Shaping a nanobody against a Geobacter DUF3244 protein

The target is a DUF3244 domain-containing protein from Geobacter, possibly just one domain of it: MNTWIKWLPVFLLTIGLATGQAAMAATAWVSVPSTPDISGKVTITGGNLATGSQVTVQIVDPNGTATRQVETADNSGAIRVEFLPGMPGGYLVTVIDQGGNEIGKGSFGYSK

The starting binder is a nanobody, numbered sequentially along its chain: EVQLVESGGGLVQAGGSLRLSCVASGIISDDTILAWYRQPPGNERDWVATIYGDETVYADSVKGRFTVSRDNAKNTLYLQMNSLEPEDTATYYCWDGRRGIWGQGTLVTVSS

Modelled complex:
């Protein structure tokens, strides 16, 4: 969901009209590459999000430090985040909607 | 104060297997980031593997040979090491990312 229509405090929240948004929420996806690309970047993508919805992309580095970025789905229902890992180790990615629900997760490893 | 204690290290011939354990004195749960690192003699500490929830990530040098796992009921992290090579010789440390603490290490020596 999670953009509320101000006049509808319940789930129909949906507002909108239920049809498209419920189906899009059921099929939202996230993709996390397992290693950085040749430029050293990891590009995290997602799709089938409601247009204009916000998600939080959390990346936990090898020392356990979390970075969180708020991303807004574009007119195609897509998000794209580029991340440049700075230290060797395992990184964990979680994408969370505004209601606190996990949309998707993944991980990548960076070796020196 | 929470402590991590590694065990299972020792001398093993190349091609052999060894299972390391790391017991925590505090609770380990699905949201605990646990990792194995190793420090070869005279070298820097290198990342080996990470487990967080059901996600596992491995350094390229150990993929397919090492498996990280955990048993929350026993507050224990494991590293199963197969097809050991002399280059795997190191002191192995476990690390708890939630608490920011290291174990004392267990020495693994792989002979030719």

The target site combines strand residues, including G89, G90, L92 and K105 through Y110, with loop residues such as P62, N63, S111 and K112. At the start, the binder's framework W47 lies against target G89, G90 and G109, and its D46 forms a salt bridge with K112. In CDR2, Y52 meets target L92, E55 meets K105 and V57 meets G90, while W95 in CDR3 rests against N63. All structures and binding outcomes here come from computer modelling, with nothing measured.

Q: What does Y52Q do in CDR2?

A: It is predicted to bind worse than the starting design, which stays. Y52 rests against target L92, whereas the glutamine variant cannot be placed reliably. A flexible amide is probably a poor partner for leucine.

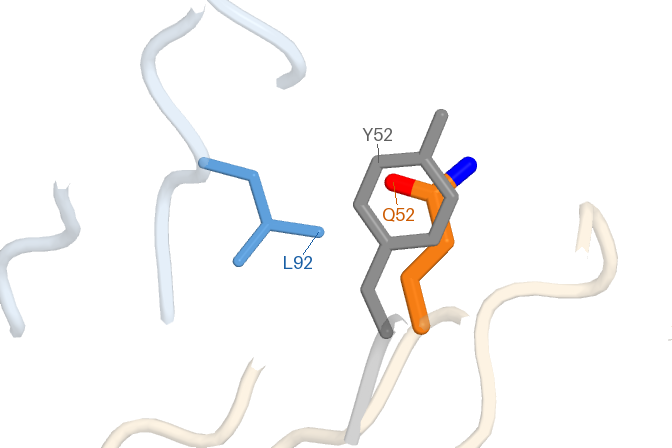
Y52Q beside target L92, with the old side chain gray, the new one orange and target residues blue. The close-ups each come from a single predicted structure, whose polar contacts are dashed; only those that persist from model to model count as bonds in the text.

Q: What about E55M in CDR2 with R99K in CDR3?

A: The modelled interface improves, and both substitutions carry forward. E55 met only target K105, but methionine reaches L92, K105 and G106, and binder T56 gains a backbone hydrogen bond to S107. Position 99 makes no lasting contact either way. Methionine's nonpolar reach is the likelier cause, though neither change is tested alone.

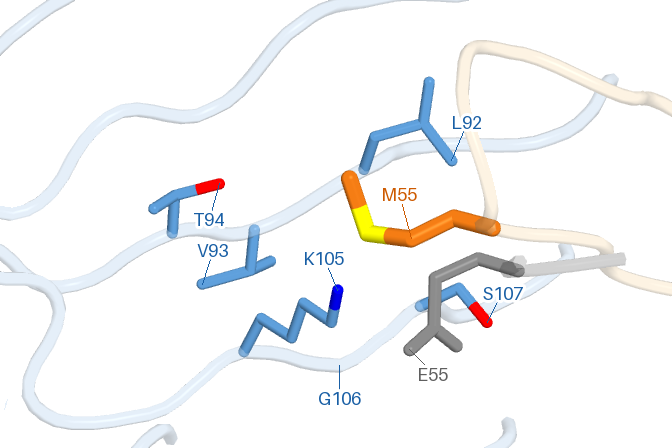
E55M with target L92, K105, G106 and S107.

Q: How does V57D fare in CDR2?

A: It is predicted to bind far worse than the best design so far. Valine nestles against target G90, S107 and F108, and with aspartate no dependable binding arrangement emerges. Burying a charge there is likely costly.

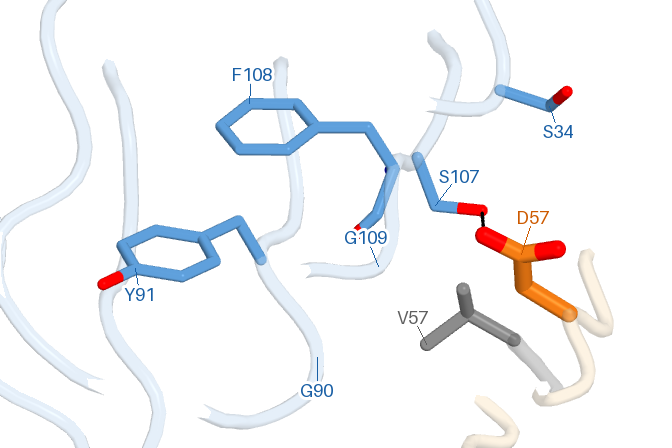
V57D with target G90, S107 and F108.

Q: What happens with G97A in CDR3?

A: The predicted effect is positive, and alanine is kept. Glycine only grazed target N63, while the added methyl sits against it, plausibly filling a small gap. Binder W95 gains a hydrogen bond to the backbone of target P62, although V57 loses touch with G90.

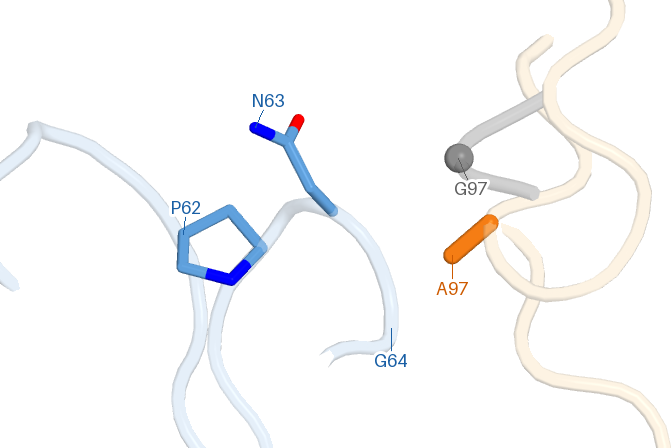
G97A with target P62, N63 and G64.

Q: And T50K together with Y52Q, both in CDR2?

A: The pair is predicted to be very harmful. T50 skimmed target G90 and Y52 met L92, but this variant has no trustworthy placement. Y52Q already hurt alone, and a long, charged lysine may add to the problem.

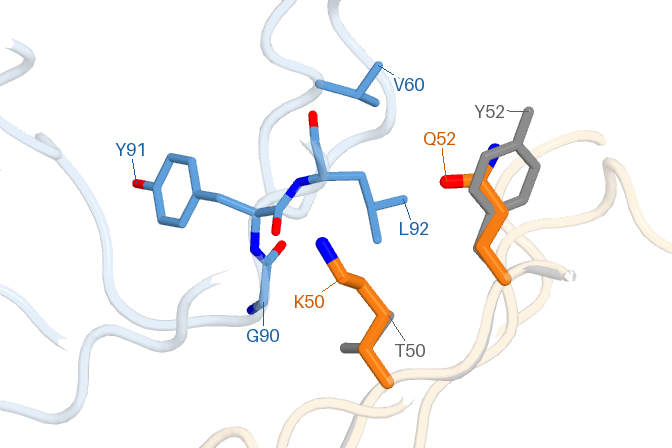
T50K and Y52Q, laid onto the earlier design's pose, with target G90 and L92.

Q: What comes of T50P with D54T, also in CDR2?

A: The modelled interface deteriorates sharply. Binder D54 had a salt bridge with target K105, which threonine cannot form, and proline replaces the threonine near G90. The complex becomes uncertain, and either change could be responsible.

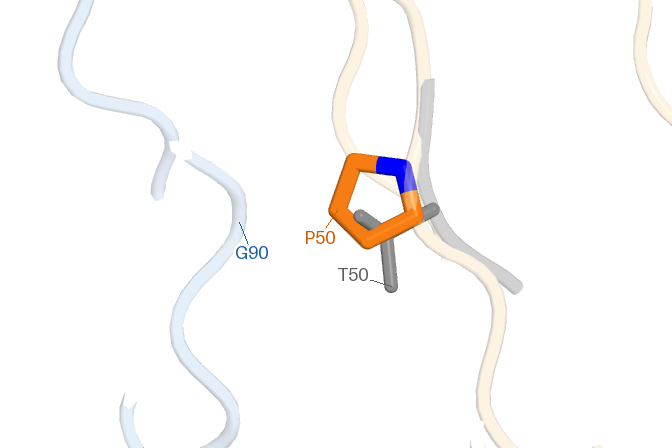
T50P, with the variant laid onto the earlier design's pose, near target G90.

Q: What does T50P do alone?

A: It is predicted to diminish binding greatly, again without a reliable placement, so D54T is not needed to explain the previous result. T50's faint contact with target G90 hardly accounts for this; proline may disturb the binder's own backbone.

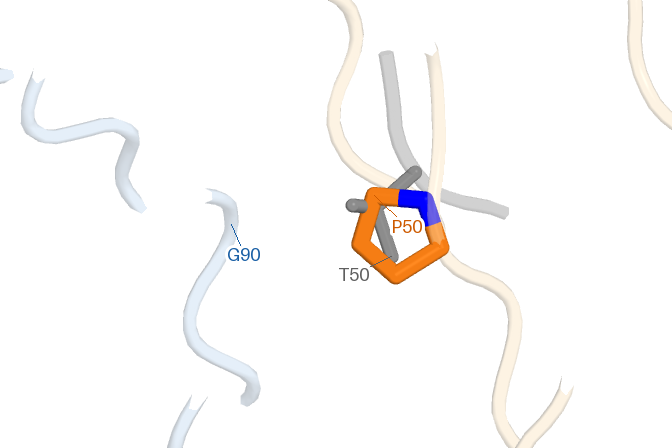
T50P near target G90.

Q: How about Y52I?

A: It is predicted to bind worse. Isoleucine still meets target L92, but binder I33 in CDR1 loses its contact with that leucine. Together with Y52Q, this suggests that tyrosine's broad ring offers something beyond hydrophobicity.

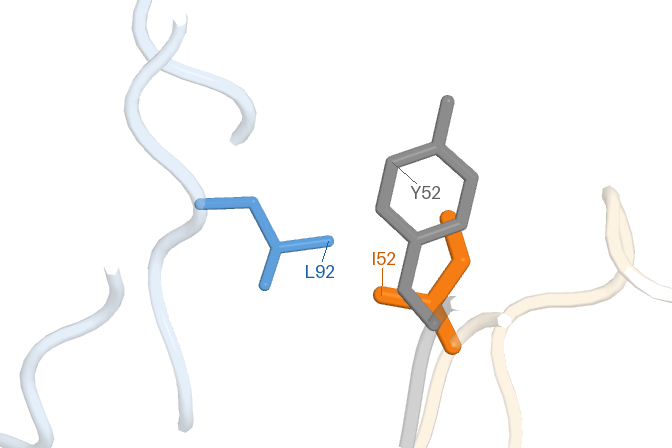
Y52I beside target L92.

Q: What is the effect of S29V in CDR1?

A: It is predicted to be harmless but no help, so serine stays. Neither side chain engages the target consistently, which probably explains the indifference.

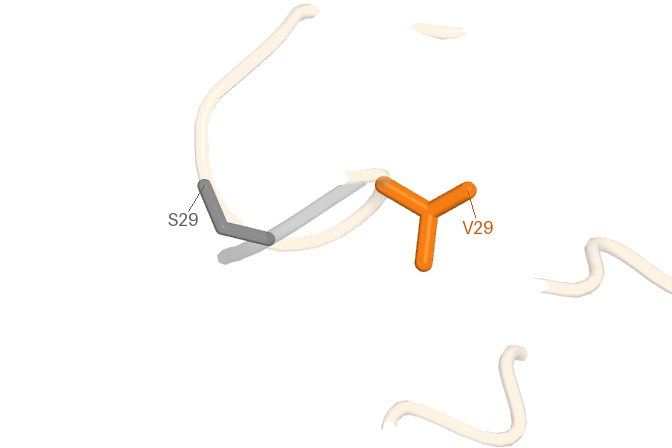
S29V, with no target residue close enough to draw.

Q: What happens with T50I?

A: The predicted effect is strongly negative. The light touch on target G90 gives way to an unresolved complex. Lysine, proline and isoleucine all lack threonine's hydroxyl and alter its shape, so a tight fit or a structural role may matter here.

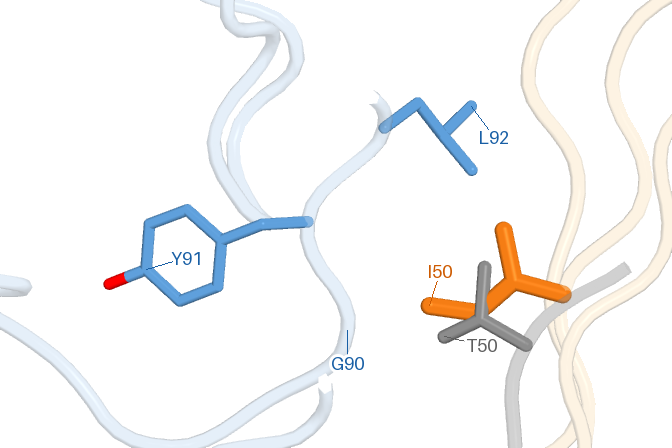
T50I with target G90, Y91 and L92.

Q: How do D54K and A97S fare together?

A: This variant is predicted to bind far worse. Lysine gives up the salt bridge and brings a like charge near target K105. Serine only brushes P62 and N63, and binder W95 loses its hydrogen bond to P62. Both regions suffer, so the blame cannot be divided.

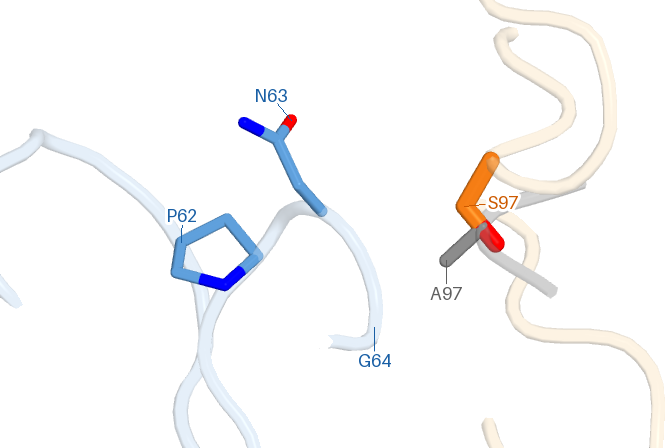
A97S with target P62, N63 and G64.

Q: What about T56Q in CDR2?

A: Predicted binding is essentially unchanged, and threonine stays. Its backbone hydrogen bond to target S107 fades to a glancing contact, suggesting that this bond is dispensable.

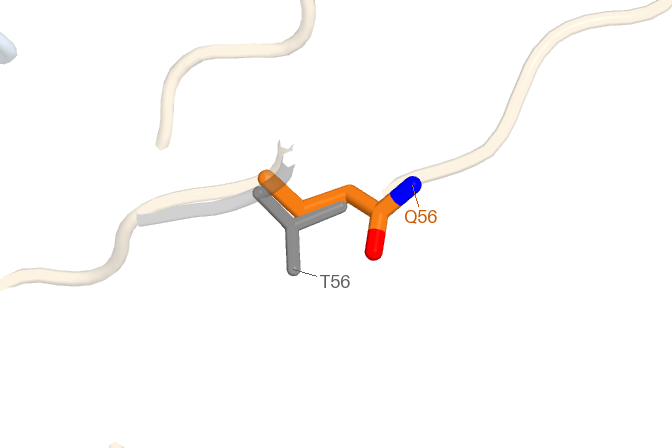
T56Q, with no target residue near enough to show.

Q: What does A59Y in CDR2 do alongside A97H?

A: The modelled interface deteriorates badly. Tyrosine makes fuller contact with target S111 than alanine did, and binder V57 regains G90. However, histidine loses alanine's hold on N63, and binder W95 trades its P62 hydrogen bond for contact with N63. Histidine may be too bulky, though it is not tested alone.

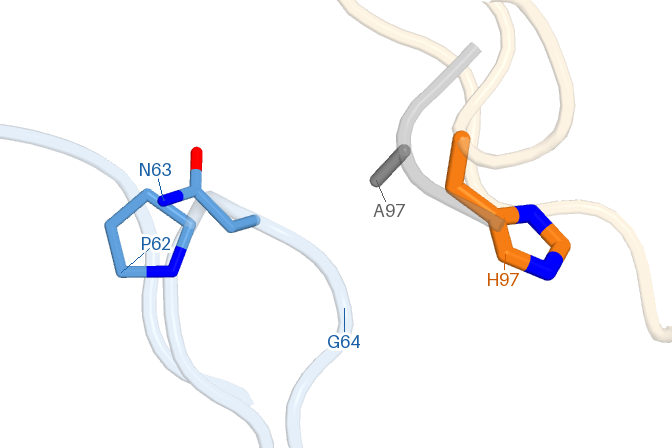
A97H with target P62, N63 and G64.

Q: How does G100K fare in CDR3?

A: It is predicted to boost binding and joins the best design so far. Glycine had no lasting contact, whereas lysine hydrogen-bonds to the backbone of target N63. Its length and terminal amine seem well suited to reaching that loop.

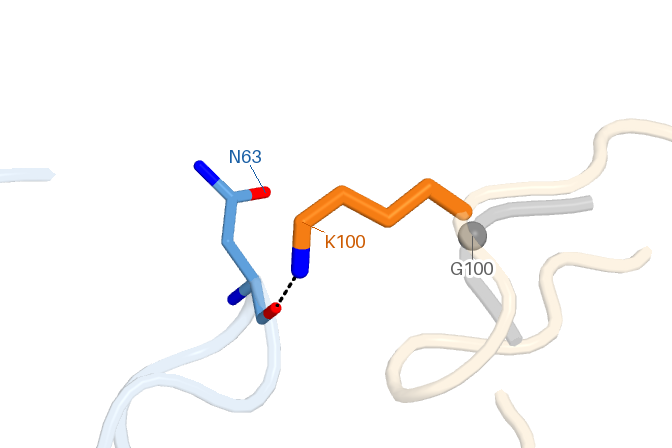
G100K beside target N63.

Q: What comes of M55E with A97L?

A: The pair is predicted to be very harmful. Glutamate keeps target K105 and G106 and hydrogen-bonds to S107, but abandons L92. Leucine meets P62 and G64 instead of N63, and binder W95 loses its P62 bond. Binder D60 gains a backbone hydrogen bond to S111, yet the new bonds apparently cannot offset the losses.

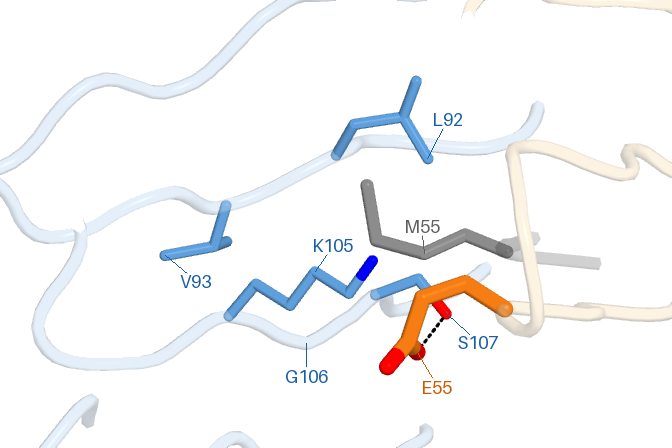
M55E with target L92, K105, G106 and S107.

Q: And T56I?

A: The predicted effect is neutral, so it is not adopted. As with glutamine, the backbone bond to target S107 dwindles to a slight touch. This position seems to tolerate polar and nonpolar side chains alike.

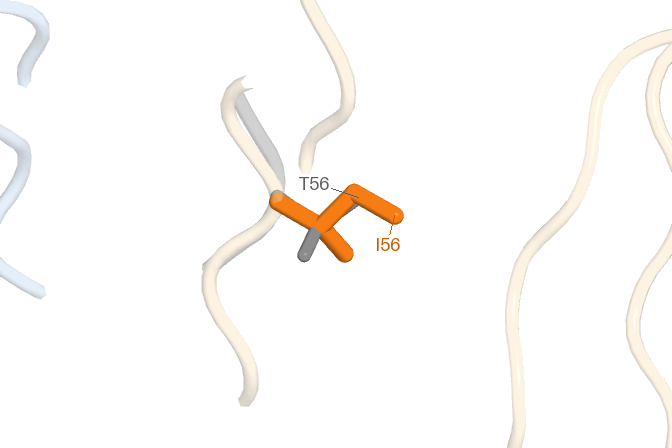
T56I, with no target residue within drawing range.

Q: What does A97W do?

A: It is predicted to bind far worse. Alanine fitted against target N63, but with tryptophan the binder finds no convincing position. This single substitution supports the idea that there is little room beside the loop.

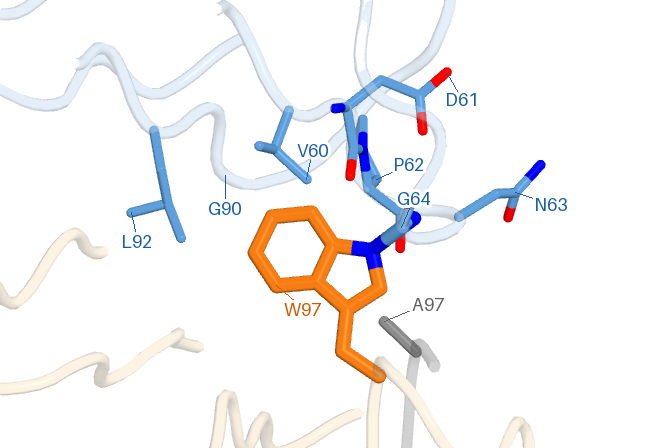
A97W with target V60, P62, N63 and G64.

Q: How about V57Y?

A: The predicted effect is strongly negative. Valine met target S107 and F108, while tyrosine meets G90, L92 and S107, and the binder shifts. Binder Y37 gains G89, but I33 and Y52 lose L92, and the D54 salt bridge to K105 breaks. The large ring seems to displace its neighbors.

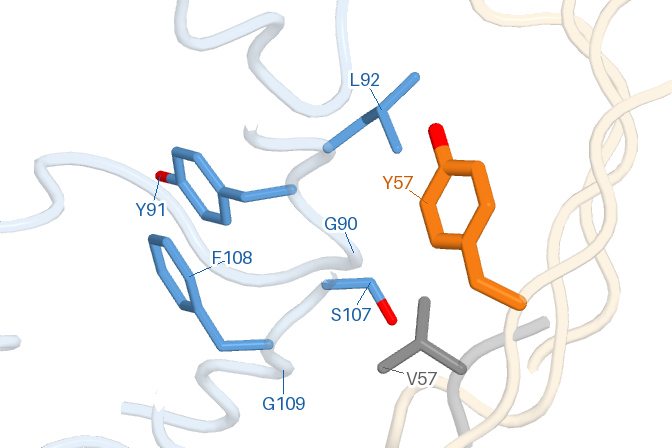
V57Y with target G90, L92, S107 and F108.

Q: What happens with M55N and A97S?

A: They are predicted to diminish binding greatly. The shorter, polar asparagine only skims target L92 and K105, while serine still meets N63. Binder T50 settles against G90, but D54 loses its salt bridge, and T56 and V57 lose their interactions with S107. The damage clusters around position 55, though A97S may contribute.

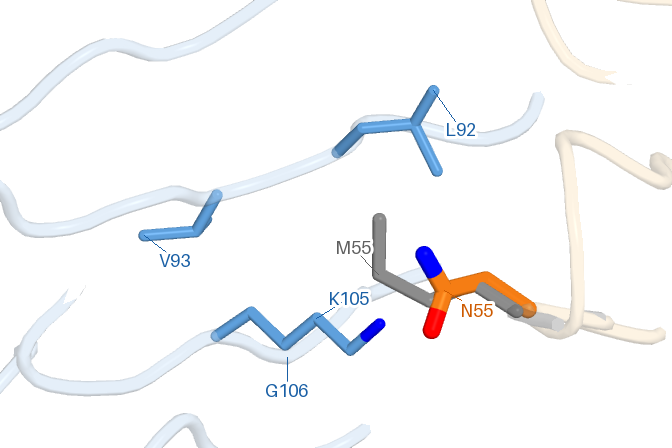
M55N with target L92, K105 and G106.

The best design overall carries E55M, G97A, R99K and G100K. It is predicted to bind far better than the start, with moderate confidence in the modelled interface.

Its sequence is: EVQLVESGGGLVQAGGSLRLSCVASGIISDDTILAWYRQPPGNERDWVATIYGDMTVYADSVKGRFTVSRDNAKNTLYLQMNSLEPEDTATYYCWDARKKIWGQGTLVTVSS

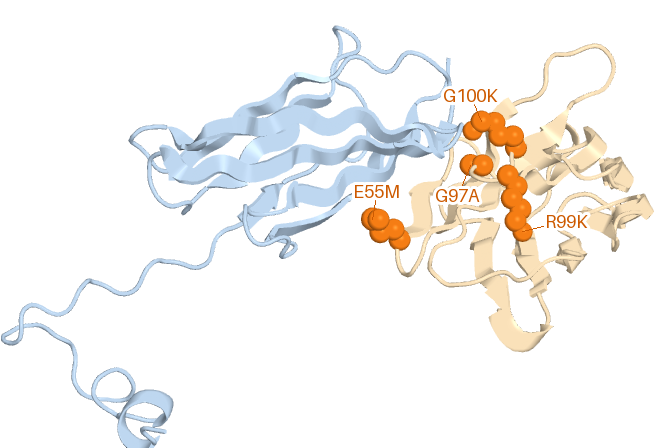
The final complex, with the target pale blue, the binder pale orange and side chains that differ from the start as orange spheres.

On the target's strands, the predictions favor close, largely nonpolar cover. Binder W47 lies over G89, G90 and G109, while I33, an aromatic Y52 and a long, flexible M55 gather around L92. A compact V57 suits S107 and F108, and an acidic D54 pairs with K105, although the roles of positions 54 and 55 are inferred from combined substitutions.

At the target's P62 and N63 loop, the predictions favor a small alanine at binder position 97, flanked by hydrogen bonds from W95 and K100 to the target backbone. Positions 29 and 56 tolerate the changes tried. The models argue against replacing T50, removing the ring at 52, putting negative charge or bulk at 57, and crowding the loop with a large side chain at 97.